Editing an antibody Fv against the phosphocarrier protein HPr

The surface that this antibody covered on HPr, a phosphocarrier protein from Planctomycetaceae, was made of helices and their neighbouring loops. It mixed exposed leucines and a tyrosine with charged side chains, several of them arginines.

Target sequence: MQESVCRQNVTVKMKQGLHLRPISEIVRISRNYACDFKISNGSRSGNAKEIYDLLELKAMPETELVLEANGDDANKLIEEIVSFFESGYKKFEETIDPSD

Starting antibody sequences: VH: EVQLVESGGGLVQPGGSLRLSCAASGFTLSSYLMHWVRQAPGKGLEWVASIYASQNWKYYADSVKGRFTISADTSKNTAYLQMNSLRAEDTAVYYCARDDRKGYLQYWGQGTLVTVSS VL: DIQMTQSPSSLSASVGDRVTITCRASQSIYNDLAWYQQKPGKAPKLLIYSASTLQSGVPSRFSGSRSGTDFTLTISSLQPEDFATYYCQQYLSLPFTFGQGTKVEIK

Predicted structure:
């Protein structure tokens, strides 16, 4: 079944931005789906199945990101990722102290 | 040529402090995720801490959280590991490593020995 | 955390033998698995990344494979310079975790 392109905006609520810990979970979720999945921060864009692509988005707190998935079950993937950005990310924040 | 050179190891008493340095050459340190990995004598490898200096993102193993601080000085192309409240179980050779942009570690220093003993 | 269980912990083999070392991940890590060789007094050296891709400069007698969460490092014909300890590492997520190592001794 050919799926349409699914596009959503999300906001980075992580206090330290889109850093390695939440990125690892996004990649894990994304790799359960066959569809293409891209995340963009303005002119920066990356394959959401690749850790370094997402690191290079350099997304700071409160940055609005564009999610774009194309292929089978793209809607399910986007829904799961939106849920992560809305609440699921919190499990991945408590380990980021001490400060510099 | 990519090189990593650790320094700053030595003998220290429990509760003491040391600062390790990892001088990098042949690449821009802030463009890579840099790691500290340690190996106790006769034991295996343990990831300790990581830094992505361009964003000042820092990560620690549970065993060292609150005691160790990773940092970088981009003008010196050098990463640091400040180790406080040292314990006997922190005794190890400490390696710095650069991942090859995917999380695996192609480049390693030769290590610096930290011994925590009375 | 993802645990990496490596076996055997040690083995003895003769020059020319086929040697197999296995590593099992406690959950799926896809192909985010690396193999390292470490000789006494030296830093680890990357042999294989992405489960099966041979690092440049590594002899072709080394190979890696994956079946689900089971990963295998094979040395097709053991050489005297292959005396070392071998480690697997997952790099899907932090904390990066290593197998406990396999010491290969030459008879």
């Amino acid at each position: 079944m050919q799926e349409s392109v699914c596009r959503q905006n999300v906001t980075v609520k992580m206090k330290q931005g889109l850093h390695l810990r939440p990125i690892s979970e996004i990649v894990r979720i994304s790799r359960n789906y066959a569809c293409d999945f891209k995340i963009s921060n303005g002119s920066r864009s990356g394959n959401a199945k690749e850790i370094y692509d997402l690191l290079e988005l350099k997304a700071m707190p409160e940055t609005e990101l564009v999610l774009e998935a194309n292929g089978d079950d793209a809607n399910k993937l986007i829904e799961e990722i939106v849920s992560f950005f809305e609440s699921g990310y919190k499990k991945f924040e408590e380990t980021i102290d001490p400060s510099d | 040529e990519v090189q990593l050179v650790e320094s700053g190891g030595g003998l220290v008493q429990p509760g003491g402090s040391l600062r390790l340095s990892c001088a990098a050459s042949g690449f821009t340190l802030s463009s890579y995720l840099m790691h500290w990995v340690r190996q106790a004598p006769g034991k295996g490898l343990e990831w300790v801490a990581s830094i992505y200096a361009s964003q000042n993102w820092k990560y620690y193993a549970d065993s060292v959280k609150g005691r160790f601080t990773i940092s970088a000085d981009t003008s010196k192309n050098t990463a640091y590991l400040q180790m406080n409240s040292l314990r006997a179980e922190d005794t190890a050779v400490y390696y710095c490593a650069r991942d090859d942009r995917k999380g695996y570690l192609q480049y390693w220093g030769q290590g610096t020995l930290v011994t925590v003993s009375s | 955390d993802i645990q990496m269980t490596q076996s055997p912990s040690s083995l003895s083999a003769s020059v020319g033998d086929r040697v197999t070392i296995t590593c099992r991940a406690s959950q799926s890590i896809y192909n985010d698995l690396a193999w390292y060789q470490q000789k006494p007094g030296k830093a680890p050296k990357l042999l294989i990344y992405s489960a099966s891709t041979l690092q440049s400069g590594v002899p072709s007698r080394f190979s890696g494979s994956r079946s689900g969460t089971d990963f295998t490092l094979t040395i097709s014909s053991l050489q005297p310079e292959d005396f070392a300890t071998y480690y697997c590492q997952q790099y899907l997520s932090l904390p990066f975790t290593f197998g406990q190592g396999t010491k290969v001794e030459i008879k």

HC and LC denote the heavy and light chains, numbered sequentially along each sequence shown rather than by an antibody convention. All structures and outcomes here were computed, with the modelled interface as the basis for judgement, and none was measured.

In the starting model, HC Tyr52, Gln55, Trp57 and Tyr59 of CDR-H2 covered the target from Gln16 to Arg21 and from Leu55 to Lys58. HC Leu33, Asp99 and Arg101 gathered around target Tyr52. LC Tyr30 and Asp32 met target Arg31, and LC Leu94 rested on target Leu20.

The first candidate carried HC Q55L, and its predicted hold on the target was looser than that of the starting design. The glutamine had lain against target Lys58. With leucine, no reliable binding arrangement emerged, so there were no new contacts to compare. A polar amide may suit the neighbourhood of a lysine better than a branched hydrocarbon does.

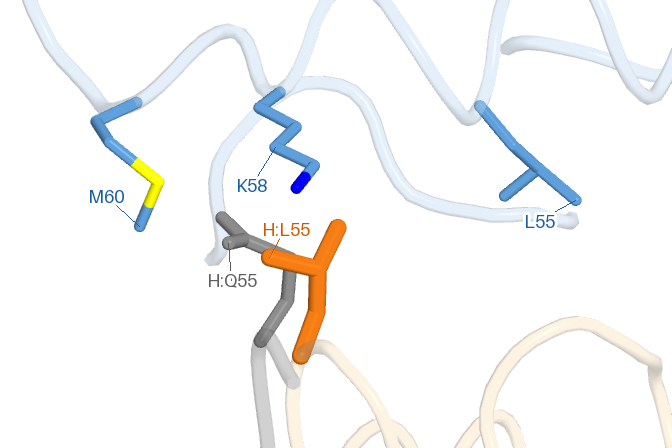
HC Q55L is shown near target Leu55, Lys58 and Met60, with the old side chain in gray, the new one in orange and target residues in blue. In every panel, a dashed line is a polar contact in that particular model; only those that persist from model to model count as bonds in the text.

The next edit was LC Y91V, in CDR-L3, and the modelled hold became much tighter. Tyrosine and valine both merely grazed target Ile51, so the position's own contacts did not explain the gain. Elsewhere, HC Leu33 now packed against target Leu55, HC Arg101 formed a salt bridge with target Glu56, and LC Leu94 replaced HC Tyr59 against target Arg21. Removing a bulky ring may have let the surrounding loops settle differently. This became the best design so far.

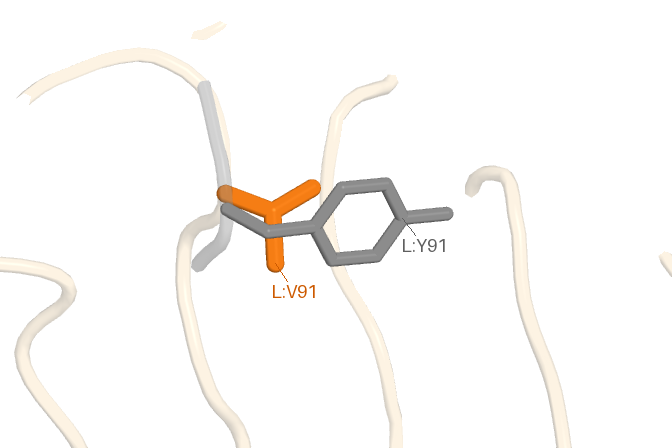
LC Y91V is shown with no target residue close enough to be drawn.

HC Y52E, in CDR-H2, was flagged as a possible affinity loss. The tyrosine had packed against target Leu55 and hydrogen-bonded to target Glu56, whereas glutamate made no lasting contact. HC Leu33 also lost target Leu20. A carboxylate is probably a poor neighbour for both a leucine and another acid, and the tyrosine stayed.

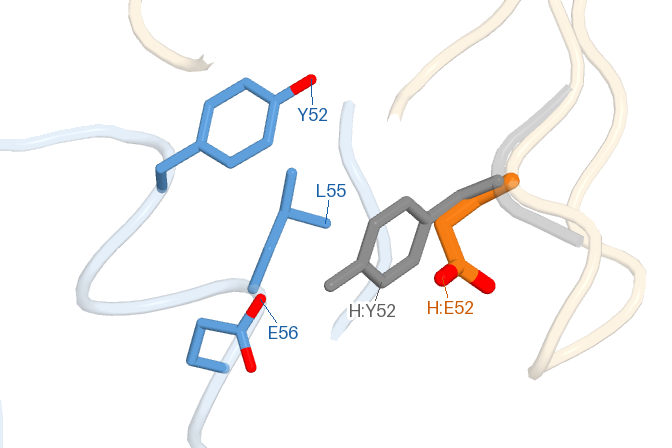
HC Y52E is shown with target Tyr52, Leu55 and Glu56.

Judged against the best design so far, the candidate with HC R101S had a far looser predicted hold. This CDR-H3 arginine had done two jobs, lying against target Tyr52 and pairing its charge with target Glu56. Serine has neither the reach nor the charge for that, a plausible reason for the loss, although the variant's placement was too uncertain to read contacts from.

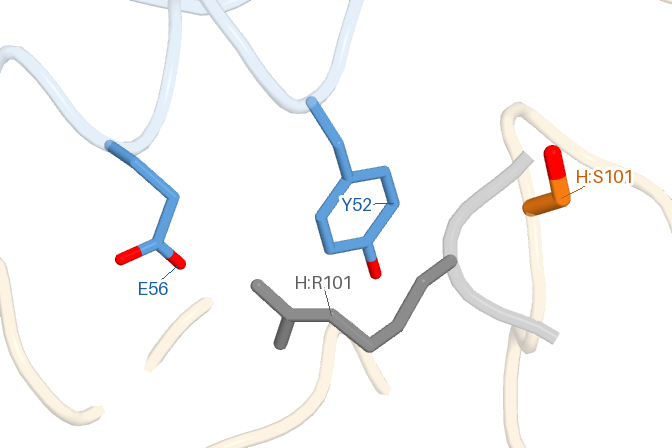
HC R101S, laid onto the earlier design's pose, is shown with target Tyr52 and Glu56.

With HC W57L, the computed hold loosened. Tryptophan had spread across target Leu18, His19 and Leu55 while hydrogen-bonding to the backbone of target Gln16. Leucine kept only His19. Neighbours gained some contacts and lost others, including that of HC Gln55 with target Lys58. Hydrophobicity alone seemed insufficient at a site that had used both the breadth of the indole ring and its hydrogen bond donor.

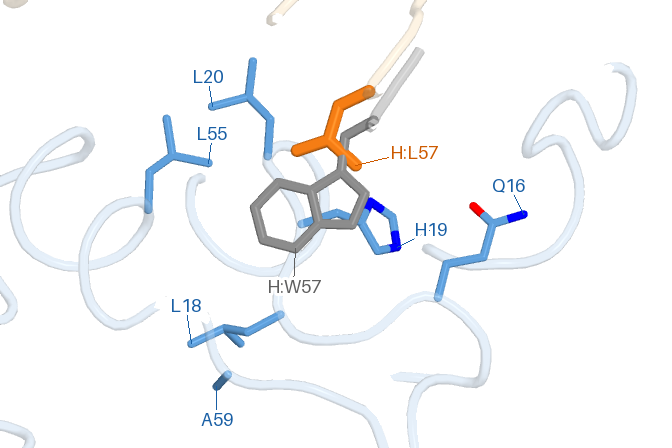
HC W57L is shown with target Gln16, Leu18, His19, Leu20, Leu55 and Ala59.

For LC Y30F, in CDR-L1, the prediction pointed to a gain in affinity. The tyrosine had packed against target Arg28 and Arg31, with hydrogen bonds to target Asn32 and the Arg28 backbone. Phenylalanine kept the packing and gave up both bonds, while LC Leu92 lost touch with target Arg28. These losses did not explain an improvement, but they suggested that the ring was the useful part. A hydroxyl must shed water to bond with a partner, so its net contribution can be small. The edit was carried forward alongside LC Y91V.

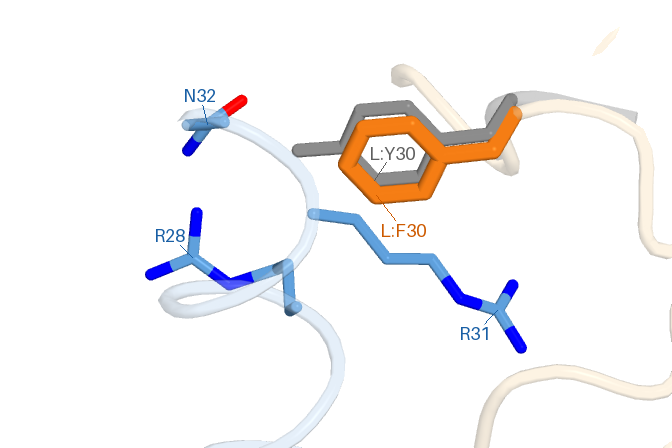
LC Y30F is shown with target Arg28, Arg31 and Asn32.

Compared with that two-edit design, the HC Y52G candidate was predicted to hold far more loosely. Glycine retained none of the tyrosine's contacts with target Leu55 and Glu56. HC Leu33 also came away from target Leu20 and Leu55, and HC Gln55 from target Lys58. The ring therefore appeared to support its neighbours as well as touch the target.

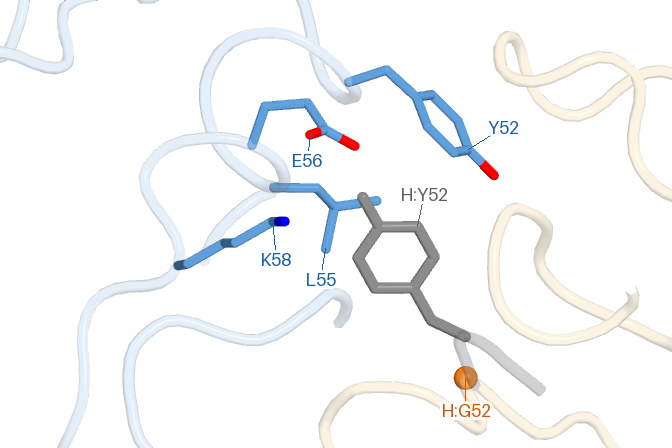
HC Y52G is shown with target Tyr52, Leu55, Glu56 and Lys58.

HC Q55N shortened a side chain by one carbon, and the modelled hold became much looser. Asparagine traded the packing on target Lys58 for a hydrogen bond to the backbone of target Leu55. A few contacts appeared elsewhere, but HC Tyr59 lost target His19 and its bond to the backbone of target Leu20. Since leucine had also fared worse here, glutamine's length and polarity may both have mattered.

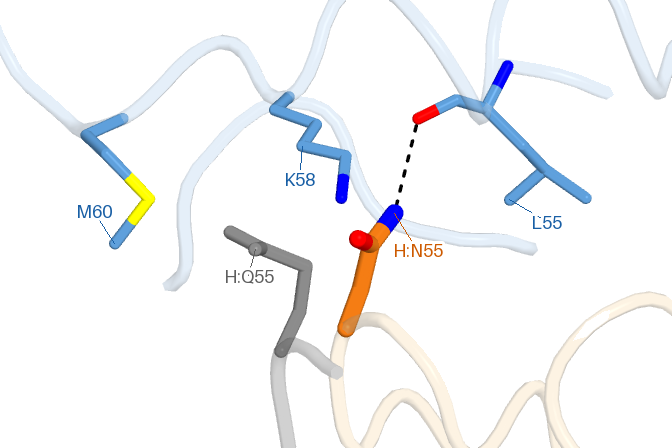
HC Q55N is shown with target Leu55, Lys58 and Met60.

The calculation for HC R101G signalled a large possible loss of affinity. Glycine only brushed target Tyr52, the salt bridge to target Glu56 disappeared, and HC Leu33 lost target Leu55. Together with the serine result, this argued for a long, positive side chain, though neither edit separated the value of charge from that of packing.

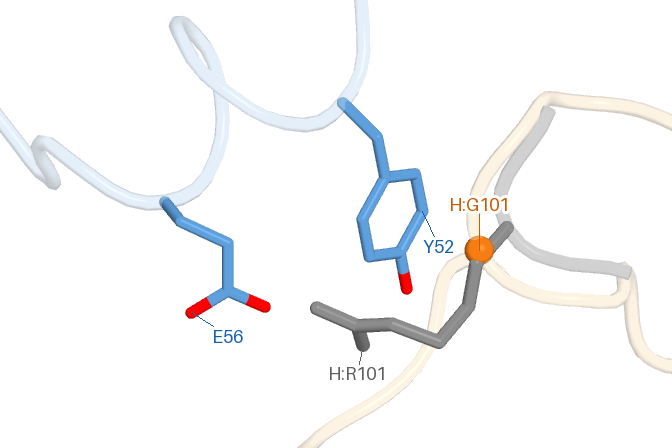
HC R101G is shown with target Tyr52 and Glu56.

The LC L94A candidate had a weaker predicted grip than the best design so far. This CDR-L3 leucine had packed against target Leu20 and Arg21, while alanine hardly reached target Leu20 and Ser24. HC Ser54 gained a hydrogen bond to target Lys58, but HC Tyr59 lost target His19. A methyl group was probably too small to cover the exposed target leucine.

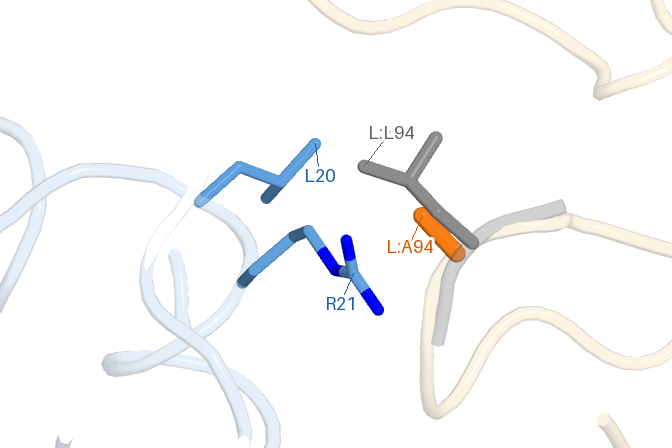
LC L94A is shown with target Leu20 and Arg21.

The predicted effect of HC W57V was a much looser hold. The model could not place this variant with confidence, leaving no dependable counterpart to tryptophan's contacts with target Gln16, Leu18, His19 and Leu55. Valine is smaller still than leucine, so both results fitted a need for a broad side chain.

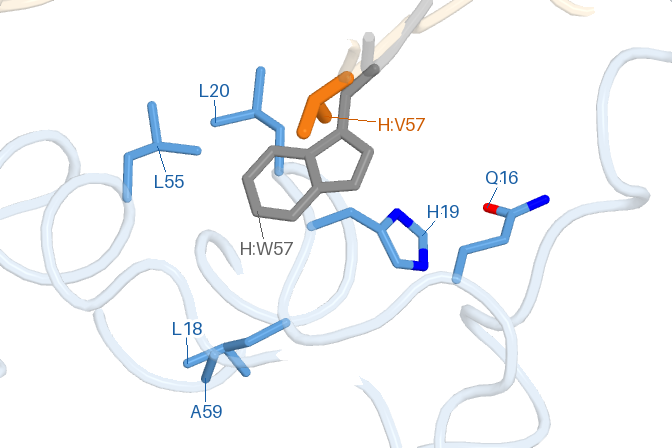
HC W57V is shown with target Gln16, Leu18, His19, Leu20, Leu55 and Ala59.

HC K58E, in CDR-H2, was marked as a possible large drop in affinity. Neither lysine nor glutamate touched the target consistently. However, HC Tyr59 lost its hydrogen bond to target His19, LC Leu92 lost its backbone bond to target Ser24, and LC Phe30 ceded target Arg28 to LC Leu92. The charge reversal may have disturbed the loop or been repelled by target Asp100, but no direct contact accounted for the result.

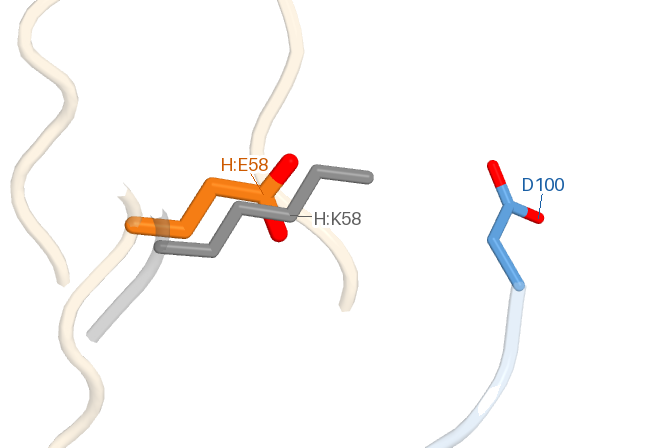
HC K58E is shown with target Asp100.

Against the best design so far, HC Y52I gave a looser computed hold. Isoleucine preserved the packing on target Leu55 but could not hydrogen-bond to target Glu56. HC Leu33 lost target Leu20 and Leu55, and HC Tyr59 no longer packed on target His19. Like glutamate and glycine, isoleucine apparently could not replace the ring's support of nearby contacts.

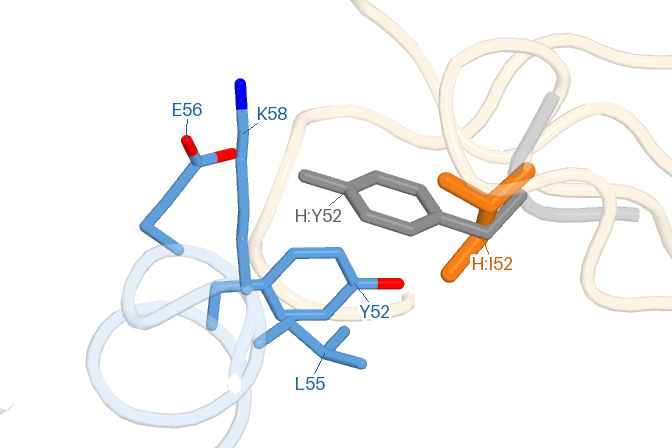
HC Y52I is shown with target Tyr52, Leu55, Glu56 and Lys58.

After HC G103L, in CDR-H3, the predicted hold was tighter. Glycine had scarcely touched target Tyr52, whereas leucine packed against both that residue and target Ile51. HC Tyr52 and Ser54 also gained contacts with target Lys58. The added side chain seemed to fill unused space beside a hydrophobic patch, and this candidate became the best design so far.

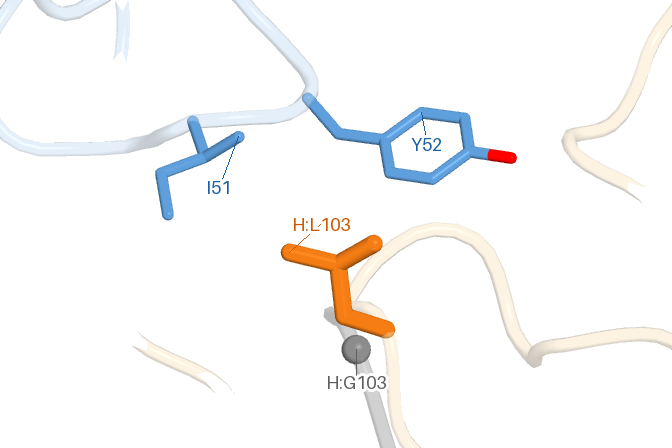
HC G103L is shown with target Ile51 and Tyr52.

HC Y32S, in CDR-H1, was predicted to leave affinity about the same. Both side chains made only glancing contact with target Tyr52, which suggested that this ring contributed little to the interface. The edit was not carried forward.

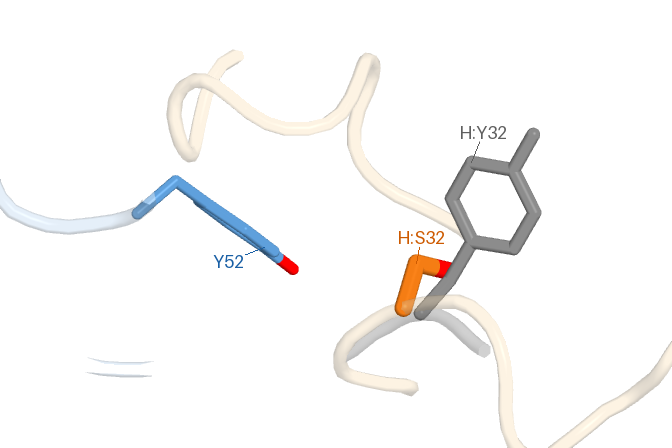
HC Y32S is shown with target Tyr52.

The best design overall combined LC Y91V, LC Y30F and HC G103L. Its interface was modelled with confidence, and its predicted hold was far firmer than at the start.

Final antibody sequences: VH: EVQLVESGGGLVQPGGSLRLSCAASGFTLSSYLMHWVRQAPGKGLEWVASIYASQNWKYYADSVKGRFTISADTSKNTAYLQMNSLRAEDTAVYYCARDDRKLYLQYWGQGTLVTVSS VL: DIQMTQSPSSLSASVGDRVTITCRASQSIFNDLAWYQQKPGKAPKLLIYSASTLQSGVPSRFSGSRSGTDFTLTISSLQPEDFATYYCQQVLSLPFTFGQGTKVEIK

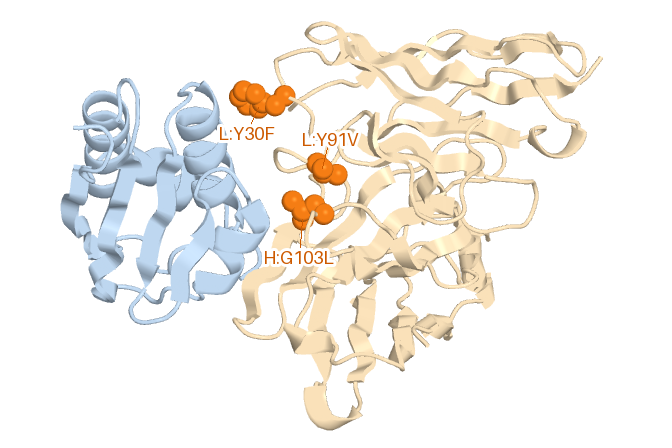
The final complex is shown with the target in pale blue, the antibody in pale orange and the side chains that differ from the start as orange spheres.

For this target, the predictions favored close cover of the hydrophobic surface with a few well-placed polar partners. Around target Ile51, Tyr52 and Glu56, that meant a long, positive arginine at HC 101 and a hydrophobic leucine at HC 103. Across target Leu18, His19, Leu55 and Lys58, it meant tyrosine at HC 52, tryptophan at HC 57 and the full length of glutamine at HC 55. HC Leu33, Tyr59 and Asp99 and LC Asp32 also made contacts, though they were never edited. On the light chain, the models preferred a plain aromatic ring at LC 30 against target Arg28 and Arg31, leucine at LC 94 against target Leu20, and the smaller valine at LC 91. They argued against shrinking the main contact residues, swapping the CDR-H2 rings for aliphatic side chains, and placing glutamate at HC 52 or HC 58.